# Side-chain swaps in a nanobody against a carboxymuconolactone decarboxylase family protein

The target, a carboxymuconolactone decarboxylase family protein from Desulfovibrionaceae: MLIIDHLTRENATGLVKDFYSRIPETIEIPAPMLVMSGSEGLFEKLAGTMSYFGAHESFEPYIPAAIRYIIASLKGYQACIDFNEKLLMAMGVDTEELKTLATDPLKSNFAPNERALLDFAKLAVTRPEEIDAETLEAIKAEGWKESDLVDAVYHAASVGATEVLTKTFSI

The starting nanobody, numbered sequentially along its chain: QVQLVESGGGLVQSGDSLRLSCTASGRRIKYIFMGWYRQAPGKRRELVADISGAGTTNYADSVKGRFTISRDNTKDTVYLQMNSLKPEDTAVYYCNALVPGMGYDYWGKGTQVTVSS

Predicted starting complex, target first:
Amino acid sequence: MLIIDHLTRENATGLVKDFYSRIPETIEIPAPMLVMSGSEGLFEKLAGTMSYFGAHESFEPYIPAAIRYIIASLKGYQACIDFNEKLLMAMGVDTEELKTLATDPLKSNFAPNERALLDFAKLAVTRPEEIDAETLEAIKAEGWKESDLVDAVYHAASVGATEVLTKTFSI
Amino acid sequence: QVQLVESGGGLVQSGDSLRLSCTASGRRIKYIFMGWYRQAPGKRRELVADISGAGTTNYADSVKGRFTISRDNTKDTVYLQMNSLKPEDTAVYYCNALVPGMGYDYWGKGTQVTVSS
């Protein structure tokens, strides 16, 4: 239960209402979005960031959700696991694929370059010190631009930020 | 990035049928929510029907039983079959593509449907 004032689907207006409307009605608004709705300025910038990932020129639509799902699974962040599981299932990813994705992205049914990107994002969050120039060149050889790698790592890291926000303002 | 082009609108009589098509380019629609919205003059744009990447459909109460949304992922096309059309269905119909949870969507330019009594 959140202990801070926030906007709901029912009382949101403007930008917050627009952003909430892009989450299927069958899926609850995630706690970090509710928390951030109490800061209109931050919410505006994060909505722009989510739009960037939604229109990402290199990522298939499921990639950002897959990144979040993998990282949430590593952290045991159940609310984030549940949210992204529902999004991925709504996109057509079945339950068995989700289990594989959570355990080992390299064994998933995604394309070979996508599996490499997802595993790279996982490595960046768990053991960033193991990433060197050789690692980066191997990922780029899969066809990823350096900006794609930055984007994937940033997005993966953001799961930790949303966990902190949620825990801080929840009982 | 994603461009949506609607077709199939026109002038028809009450009780007639029309089939709208919306073809996407720039991205495959396989994993994306696709939907139809409509806007009558002086009114807000309203949801008519949508279909998830998994194929789950949702309809506005005013069109249930008369309209059917479907998708052909091999052609990146979503359809709206509109049966038993009424004058109150007159509107510009817009195609929408939504990446769920990403805070972003795409809109077509719309196609006019006019139903005369």
């Amino acid at each position: 239960m959140l202990i801070i004032d926030h906007l709901t689907r029912e009382n949101a207006t403007g930008l917050v209402k627009d952003f909430y409307s892009r989450i299927p009605e069958t899926i609850e608004i995630p706690a970090p979005m509710l928390v951030m709705s109490g800061s209109e300025g931050l919410f505006e910038k994060l909505a722009g960031t989510m739009s960037y990932f939604g229109a990402h020129e290199s990522f298939e639509p499921y990639i950002p959700a897959a990144i979040r799902y993998i990282i949430a699974s590593l952290k045991g962040y159940q609310a984030c696991i549940d949210f992204n599981e529902k999004l991925l299932m709504a996109m057509g990813v079945d339950t068995e694929e989700l289990k594989t994705l959570a355990t080992d992205p390299l064994k998933s049914n995604f394309a070979p370059n996508e599996r490499a990107l997802l595993d790279f994002a996982k490595l960046a969050v768990t053991r960033p010190e193991e990433i060197d120039a050789e690692t980066l060149e191997a990922i780029k050889a899969e066809g990823w631009k350096e900006s794609d790698l930055v984007d994937a790592v940033y997005h993966a890291a953001s799961v930790g930020a949303t966990e902190v926000l949620t825990k801080t303002f929840s009982i | 990035q994603v461009q949506l082009v609607e077709s199939g609108g026109g002038l028809v009589q009450s009780g007639d049928s029309l089939r709208l098509s919306c073809t996407a380019s720039g991205r495959r629609i396989k994993y994306i929510f696709m939907g139809w919205y409509r806007q009558a003059p002086g009114k807000r744009r309203e949801l008519v029907a949508d279909i998830s990447g998994a194929g789950t459909t949702n309809y506005a109460d005013s069109v249930k039983g008369r309209f059917t949304i479907s998708r052909d992922n091999t052609k990146d096309t979503v359809y709206l079959q509109m049966n038993s059309l009424k004058p109150e269905d007159t509107a510009v119909y817009y195609c929408n593509a939504l990446v769920p949870g990403m805070g972003y969507d795409y809109w077509g330019k719309g196609t006019q449907v006019t139903v005369s009594s």

All structures and binding outcomes here were computed, and none was measured.

Mutant 1. The nanobody took two swaps, tyrosine 31 to methionine in CDR1 and alanine 54 to leucine in CDR2. Tyr31 had rested against target Tyr62 and Met91, and Ala54 had shared a backbone hydrogen bond with target Ala90. The mutant underperformed the starting design in silico and could not be placed reliably. Losing the ring or crowding the backbone contact might have been responsible.

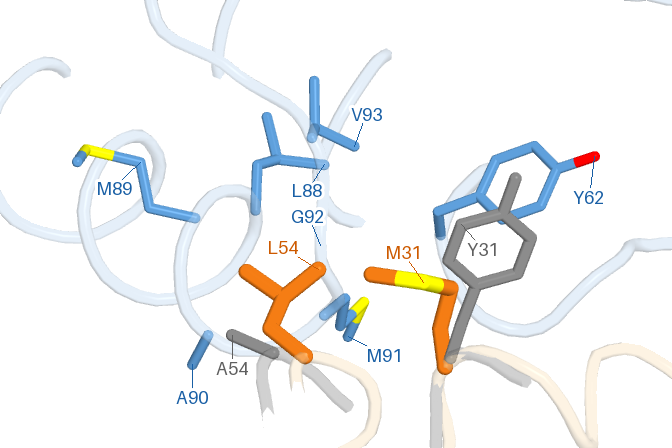
Tyrosine 31 to methionine and alanine 54 to leucine, laid onto the earlier design's pose near target Tyr62, Ala90 and Met91, with old side chains gray, new ones orange and target residues blue. Only one of the repeated predictions is pictured each time, with dashes for its possible hydrogen bonds; the text goes by what most predictions agree on, which may be fewer bonds.

Mutant 2. Arginine 27 to glutamine in CDR1 was paired with glycine 103 to isoleucine in CDR3. Arg27 had hydrogen-bonded to the backbone of target His56, and the Gly103 backbone to target Arg22 and Ser51. Predicted binding weakened. No dependable pose emerged, and neither swap could be blamed individually.

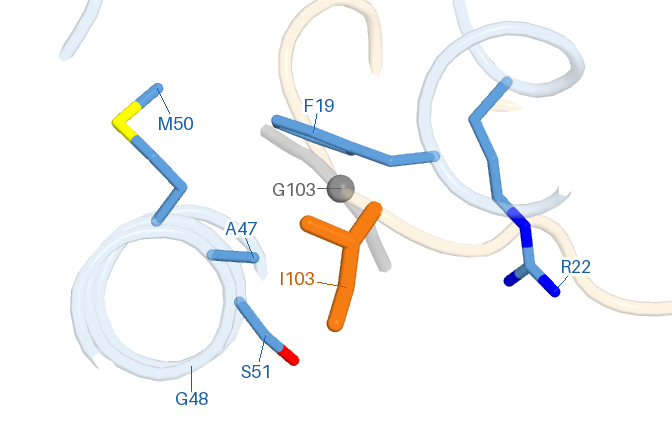
Glycine 103 to isoleucine, near target Phe19, Arg22 and Ser51.

Mutant 3. Next came tyrosine 31 to phenylalanine with glycine 101 to isoleucine in CDR3. Tyr31 had touched target Tyr62 and Met91, while Gly101 had bonded backbone to backbone with target Arg22. This pair underperformed in silico, leaving the pose uncertain. A branched residue may have strained CDR3, or the tyrosine hydroxyl may have mattered.

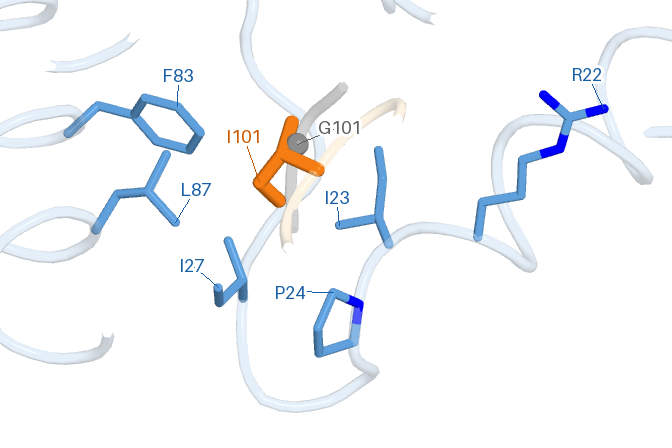
Glycine 101 to isoleucine, near target Arg22, Ile23 and Pro24.

Mutant 4. A single swap, tyrosine 31 to serine, changed the side chain lying against target Tyr62 and Met91. The mutant was predicted to bind more weakly, and its placement was unreliable. Serine kept a hydroxyl but probably could not replace the ring's broad surface. The starting sequence remained the working design.

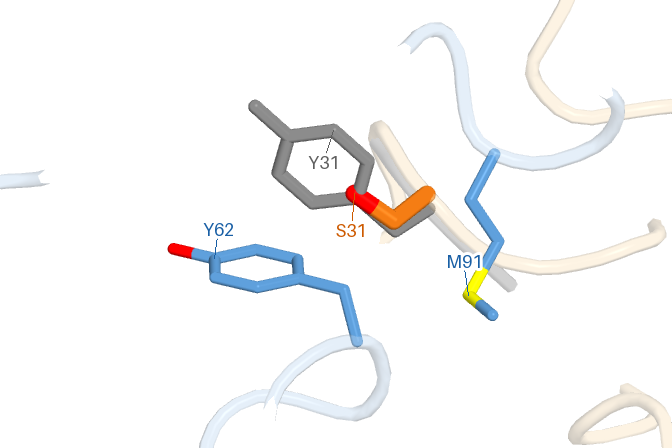
Tyrosine 31 to serine, beside target Tyr62 and Met91.

Mutant 5. Phenylalanine 33 to leucine altered a CDR1 residue that had contacted target Pro24 and Ala90. It underperformed in silico, without a trustworthy pose. Leucine is also hydrophobic, so the ring's reach and flat shape may have been what counted.

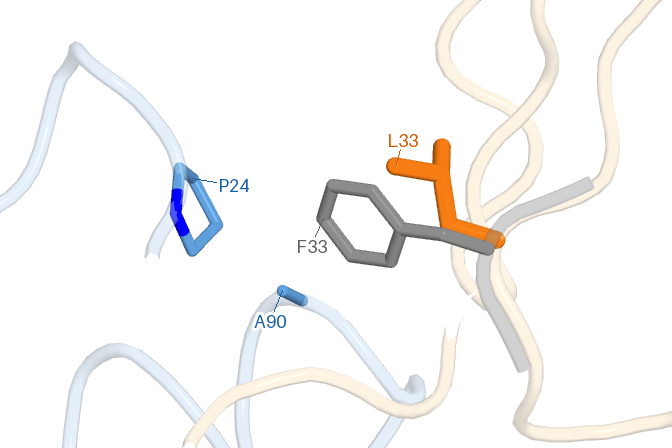
Phenylalanine 33 to leucine, beside target Pro24 and Ala90.

Mutant 6. The swap was methionine 102 to glutamine in CDR3. Met102 had nestled among target Met50, Phe53, Gly54 and Pro64, with a backbone hydrogen bond to target Ser51. The mutant was predicted to bind more tightly and became the working design. Gln102 kept all those contacts except Phe53 and added hydrogen bonds to target Arg68 and the Met50 backbone. Nearby, nanobody Tyr104 reached target Gly54, while Gly101 lost its bond to target Arg22. The amide probably satisfied polar groups that methionine had left unpaired.

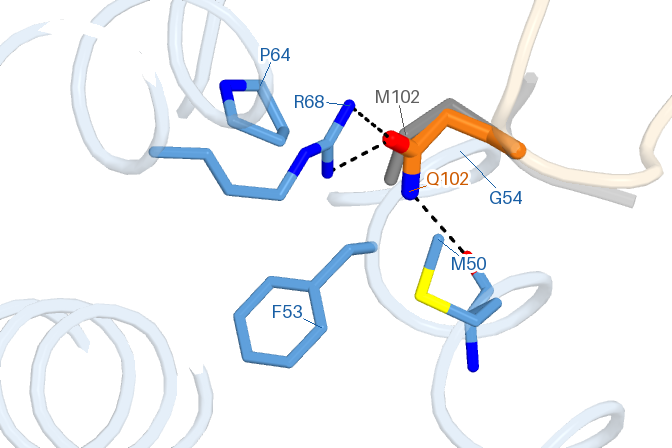
Methionine 102 to glutamine, among target Met50, Phe53, Gly54, Pro64 and Arg68.

Mutant 7. Glycine 103 to tryptophan replaced a residue whose backbone had hydrogen-bonded to target Ser51. The mutant underperformed the working design by a wide margin in silico. No credible pose was found, suggesting that this version of the nanobody could not readily accommodate the large ring.

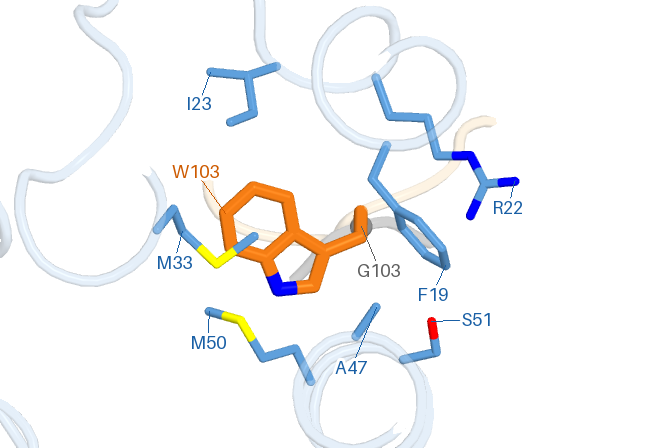
Glycine 103 to tryptophan, near target Phe19, Arg22, Met50 and Ser51.

Mutant 8. In CDR2, serine 52 to threonine added a methyl group to a residue that had only grazed target Ala90. Predicted binding became much tighter, and the swap was carried forward. Thr52 also made only glancing contact with Ala90, so the contacts did not explain the gain. It may have steadied the adjoining nanobody Gly53 and Ala54, whose backbones bonded to that target residue.

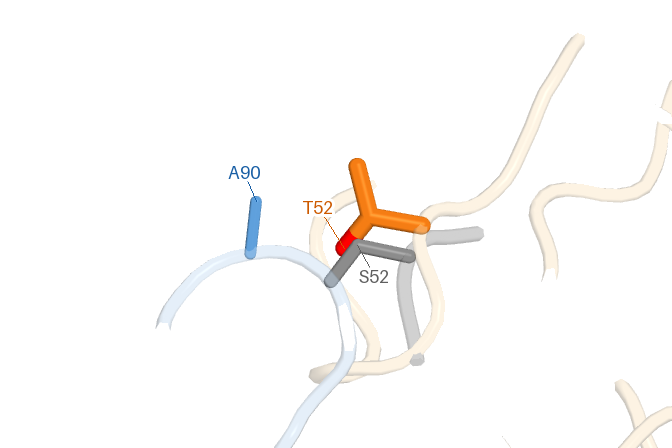
Serine 52 to threonine, beside target Ala90.

Mutant 9. Phenylalanine 33 to isoleucine changed a side chain that by then touched target Pro24, Ala90 and Met91. The mutant was predicted to bind far more weakly and could not be positioned with confidence. As with leucine, a shorter, branched side chain seemed a poor substitute for the aromatic ring.

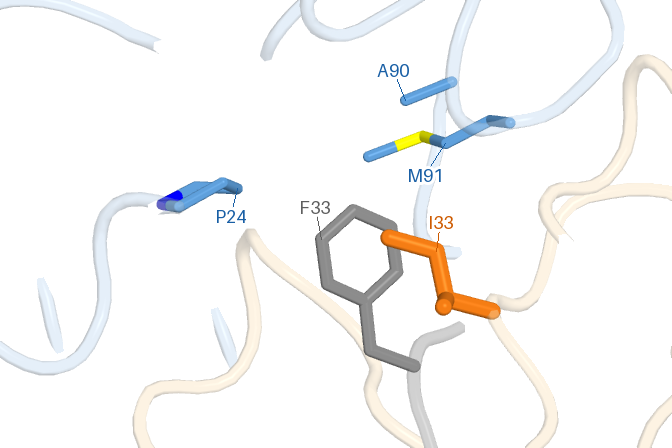
Phenylalanine 33 to isoleucine, near target Pro24, Ala90 and Met91.

Mutant 10. Isoleucine 32 to leucine in CDR1 was combined with glycine 103 to tryptophan. Ile32 had leaned on target Pro61, and the Gly103 backbone had bonded to target Ser51. The pair greatly outperformed the working design in silico, and both swaps were kept. Leu32 still met Pro61, while Trp103 exchanged the hydrogen bond for a hydrophobic patch of target Phe19, Ile23, Pro24 and Ile27. Nanobody Leu98 took over from Phe33 at target Pro24, Gln102 shifted its packing from target Met50 to Phe53, and Arg27 released target His56. Covering the patch plausibly helped, but the same tryptophan had fared badly in mutant 7. Its benefit may have depended on Leu32, Thr52 or both.

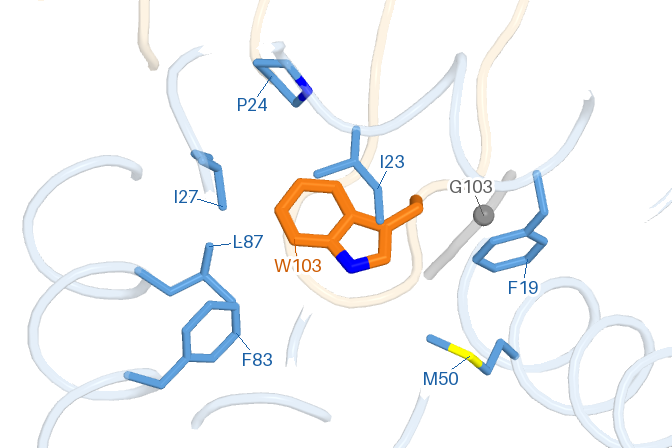
Glycine 103 to tryptophan, among target Phe19, Ile23, Pro24 and Ile27.

Mutant 11. Leucine 32 to phenylalanine enlarged the side chain resting on target Pro61. Weaker binding was predicted. Phe32 found no additional partner. Nanobody Val99 gained contact with Pro61, Arg27 moved its backbone partner from target Gly54 to Phe59, and Asp105 lost touch with target Arg22. The extra bulk may have nudged the loops out of position.

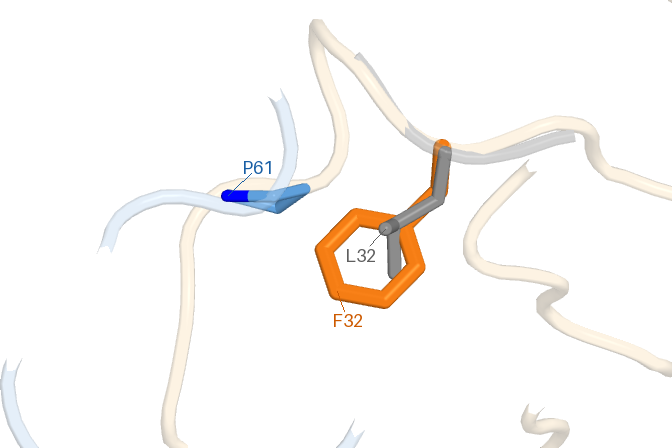
Leucine 32 to phenylalanine, beside target Pro61.

Mutant 12. This mutant carried glycine 53 to proline in CDR2 and aspartate 105 to threonine in CDR3. Gly53 had shared a backbone hydrogen bond with target Ala90, and Asp105 had lain against target Arg22. Together they underperformed in silico. Pro53 touched target Ala90 and Met91 but lost the bond, and Thr105 stayed against Arg22. Nanobody Leu32, Phe33 and Pro100 each lost a contact. Proline lacks a backbone NH and threonine lacks a charge to complement arginine, so either could have hurt.

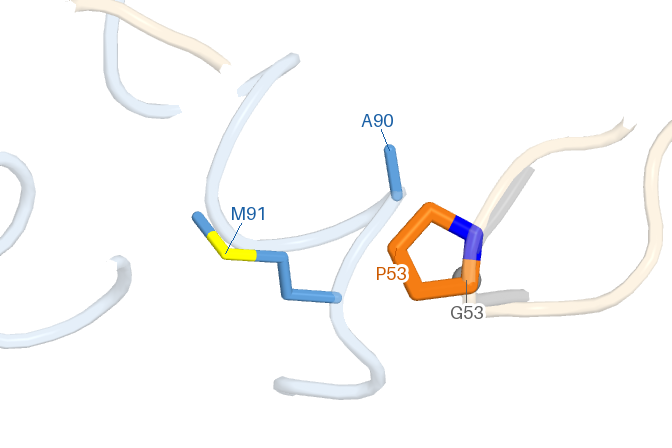
Glycine 53 to proline, beside target Ala90 and Met91.

Mutant 13. Tyrosine 31 to leucine replaced a ring that now spanned target Pro61, Tyr62 and Met91. Predicted binding fell sharply. Leu31 held Pro61 and Tyr62 but missed Met91. Nanobody Phe33 also lost Met91, Pro100 lost target Leu87, and Gln102 lost its bond to target Met50. New contacts from nanobody Arg27 and Arg28 did not compensate. The tyrosine probably helped seat the surrounding interface.

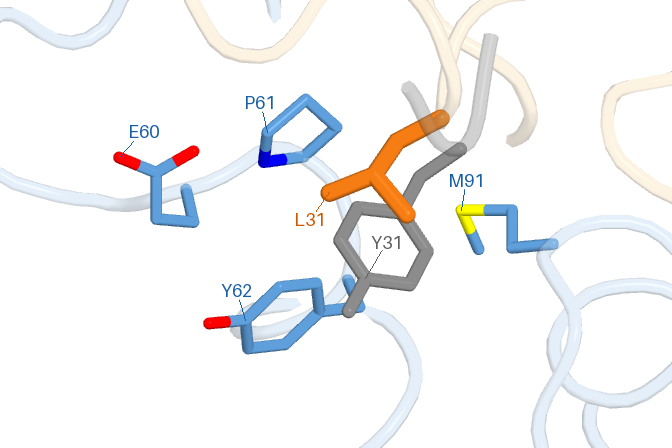
Tyrosine 31 to leucine, near target Glu60, Pro61, Tyr62 and Met91.

Mutant 14. Valine 99 to leucine lengthened a CDR3 side chain that had touched target Gly54. The working design outperformed this mutant in silico. Leu99 nevertheless kept Gly54 and reached target Pro61, and nanobody Arg27 bonded to the backbone of target His56. These contacts left the result unexplained, although valine's branching close to the backbone may have better supported the loop.

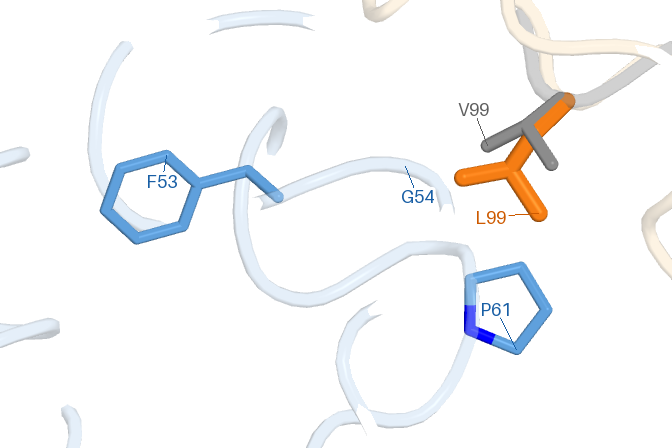
Valine 99 to leucine, near target Phe53, Gly54 and Pro61.

Mutant 15. Proline 100 to tryptophan changed a CDR3 residue tucked against target Leu87 and Met91. The mutant was predicted to bind much more weakly. Trp100 kept Leu87 and reached target Ile27 but gave up Met91, while nanobody Gln102 lost target Pro64. Proline's compact, rigid ring had probably held the loop in a shape that suited its neighbors.

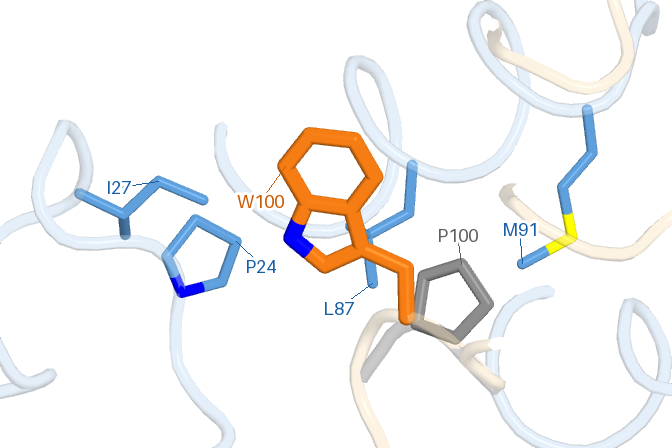
Proline 100 to tryptophan, near target Ile27, Leu87 and Met91.

Mutant 16. Threonine 52 to isoleucine revisited the position that lightly brushed target Ala90. The mutant underperformed badly in silico and yielded no reliable pose. Both residues branch close to the backbone, so branching alone was evidently not enough. The position may have needed the small size or the hydroxyl that serine and threonine share.

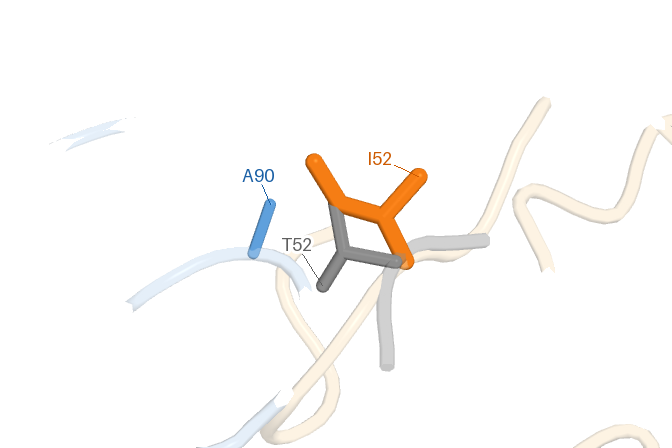
Threonine 52 to isoleucine, beside target Ala90.

Mutant 17. The swap was glutamine 102 to histidine. Gln102 had touched target Phe53, Gly54 and Pro64 and hydrogen-bonded to target Arg68 and the Met50 backbone. The mutant was predicted to bind more weakly. His102 reproduced all of those contacts, and only nanobody Phe33 lost one, to target Met91. The contacts offered little explanation, though a flexible amide may have fitted better than a rigid ring.

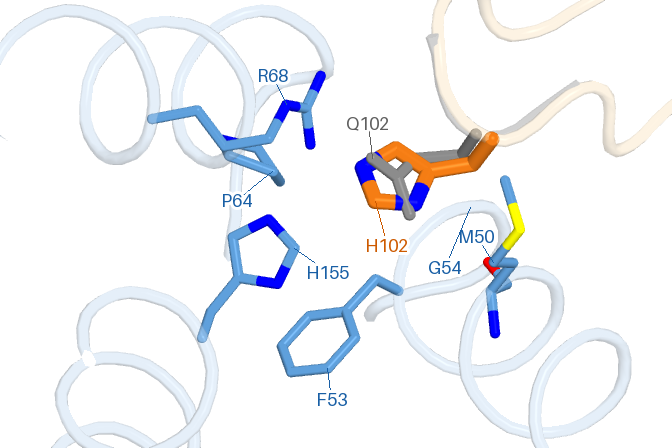
Glutamine 102 to histidine, among target Met50, Phe53, Gly54, Pro64 and Arg68.

Mutant 18. Proline 100 to phenylalanine again replaced the residue against target Leu87 and Met91. It underperformed in silico. Phe100 spread across target Pro24, Ile27, Leu87 and Ala90 but left Met91, and nanobody Phe33 traded target Ala90 and Met91 for Pro24. As with tryptophan, a larger ring seemed to gain surface at the expense of the existing fit.

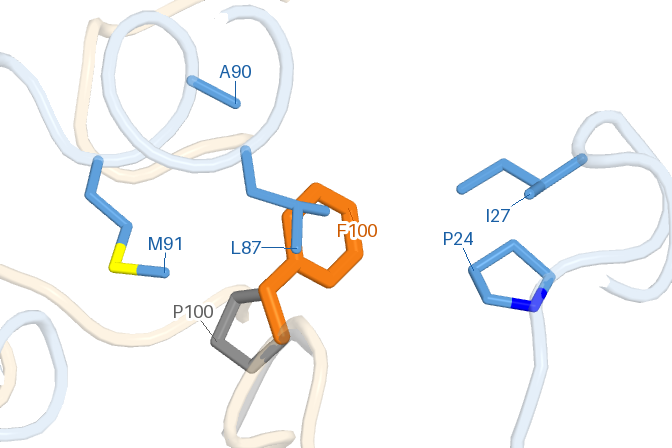
Proline 100 to phenylalanine, near target Pro24, Ile27, Leu87, Ala90 and Met91.

The best design overall was mutant 10, carrying Leu32, Thr52, Gln102 and Trp103. It far outperformed the starting nanobody in silico, and its interface was predicted with confidence.

Its sequence: QVQLVESGGGLVQSGDSLRLSCTASGRRIKYLFMGWYRQAPGKRRELVADITGAGTTNYADSVKGRFTISRDNTKDTVYLQMNSLKPEDTAVYYCNALVPGQWYDYWGKGTQVTVSS

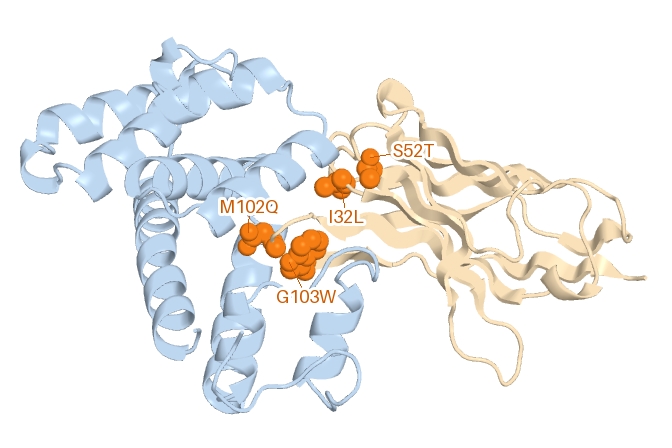
The whole final complex, with the target pale blue, the nanobody pale orange and side chains that differ from the start as orange spheres.

Against this target, the predictions favored close-fitting nonpolar side chains around a few hydrogen bonds. Nanobody Tyr31 covered target Pro61, Tyr62 and Met91, with Leu32 beside it on Pro61. Aromatic Phe33 and compact Pro100 also converged on target Met91, and the backbones of nanobody Gly53 and Ala54 bonded to target Ala90. Threonine, small and polar, was preferred at nanobody position 52. At position 102, glutamine was favored, pairing with target Arg68 and the Met50 backbone. Tryptophan at 103 covered the patch around target Phe19 and Ile23, but was favored only in the design that also carried Leu32 and Thr52.

The predictions disfavored giving up the aromatic rings at nanobody positions 31 and 33, adding bulk beyond the chosen residues at 32, 52, 99 and 100, and placing histidine at 102. Extra contacts alone were a poor guide, especially when they came at the cost of those around target Met91.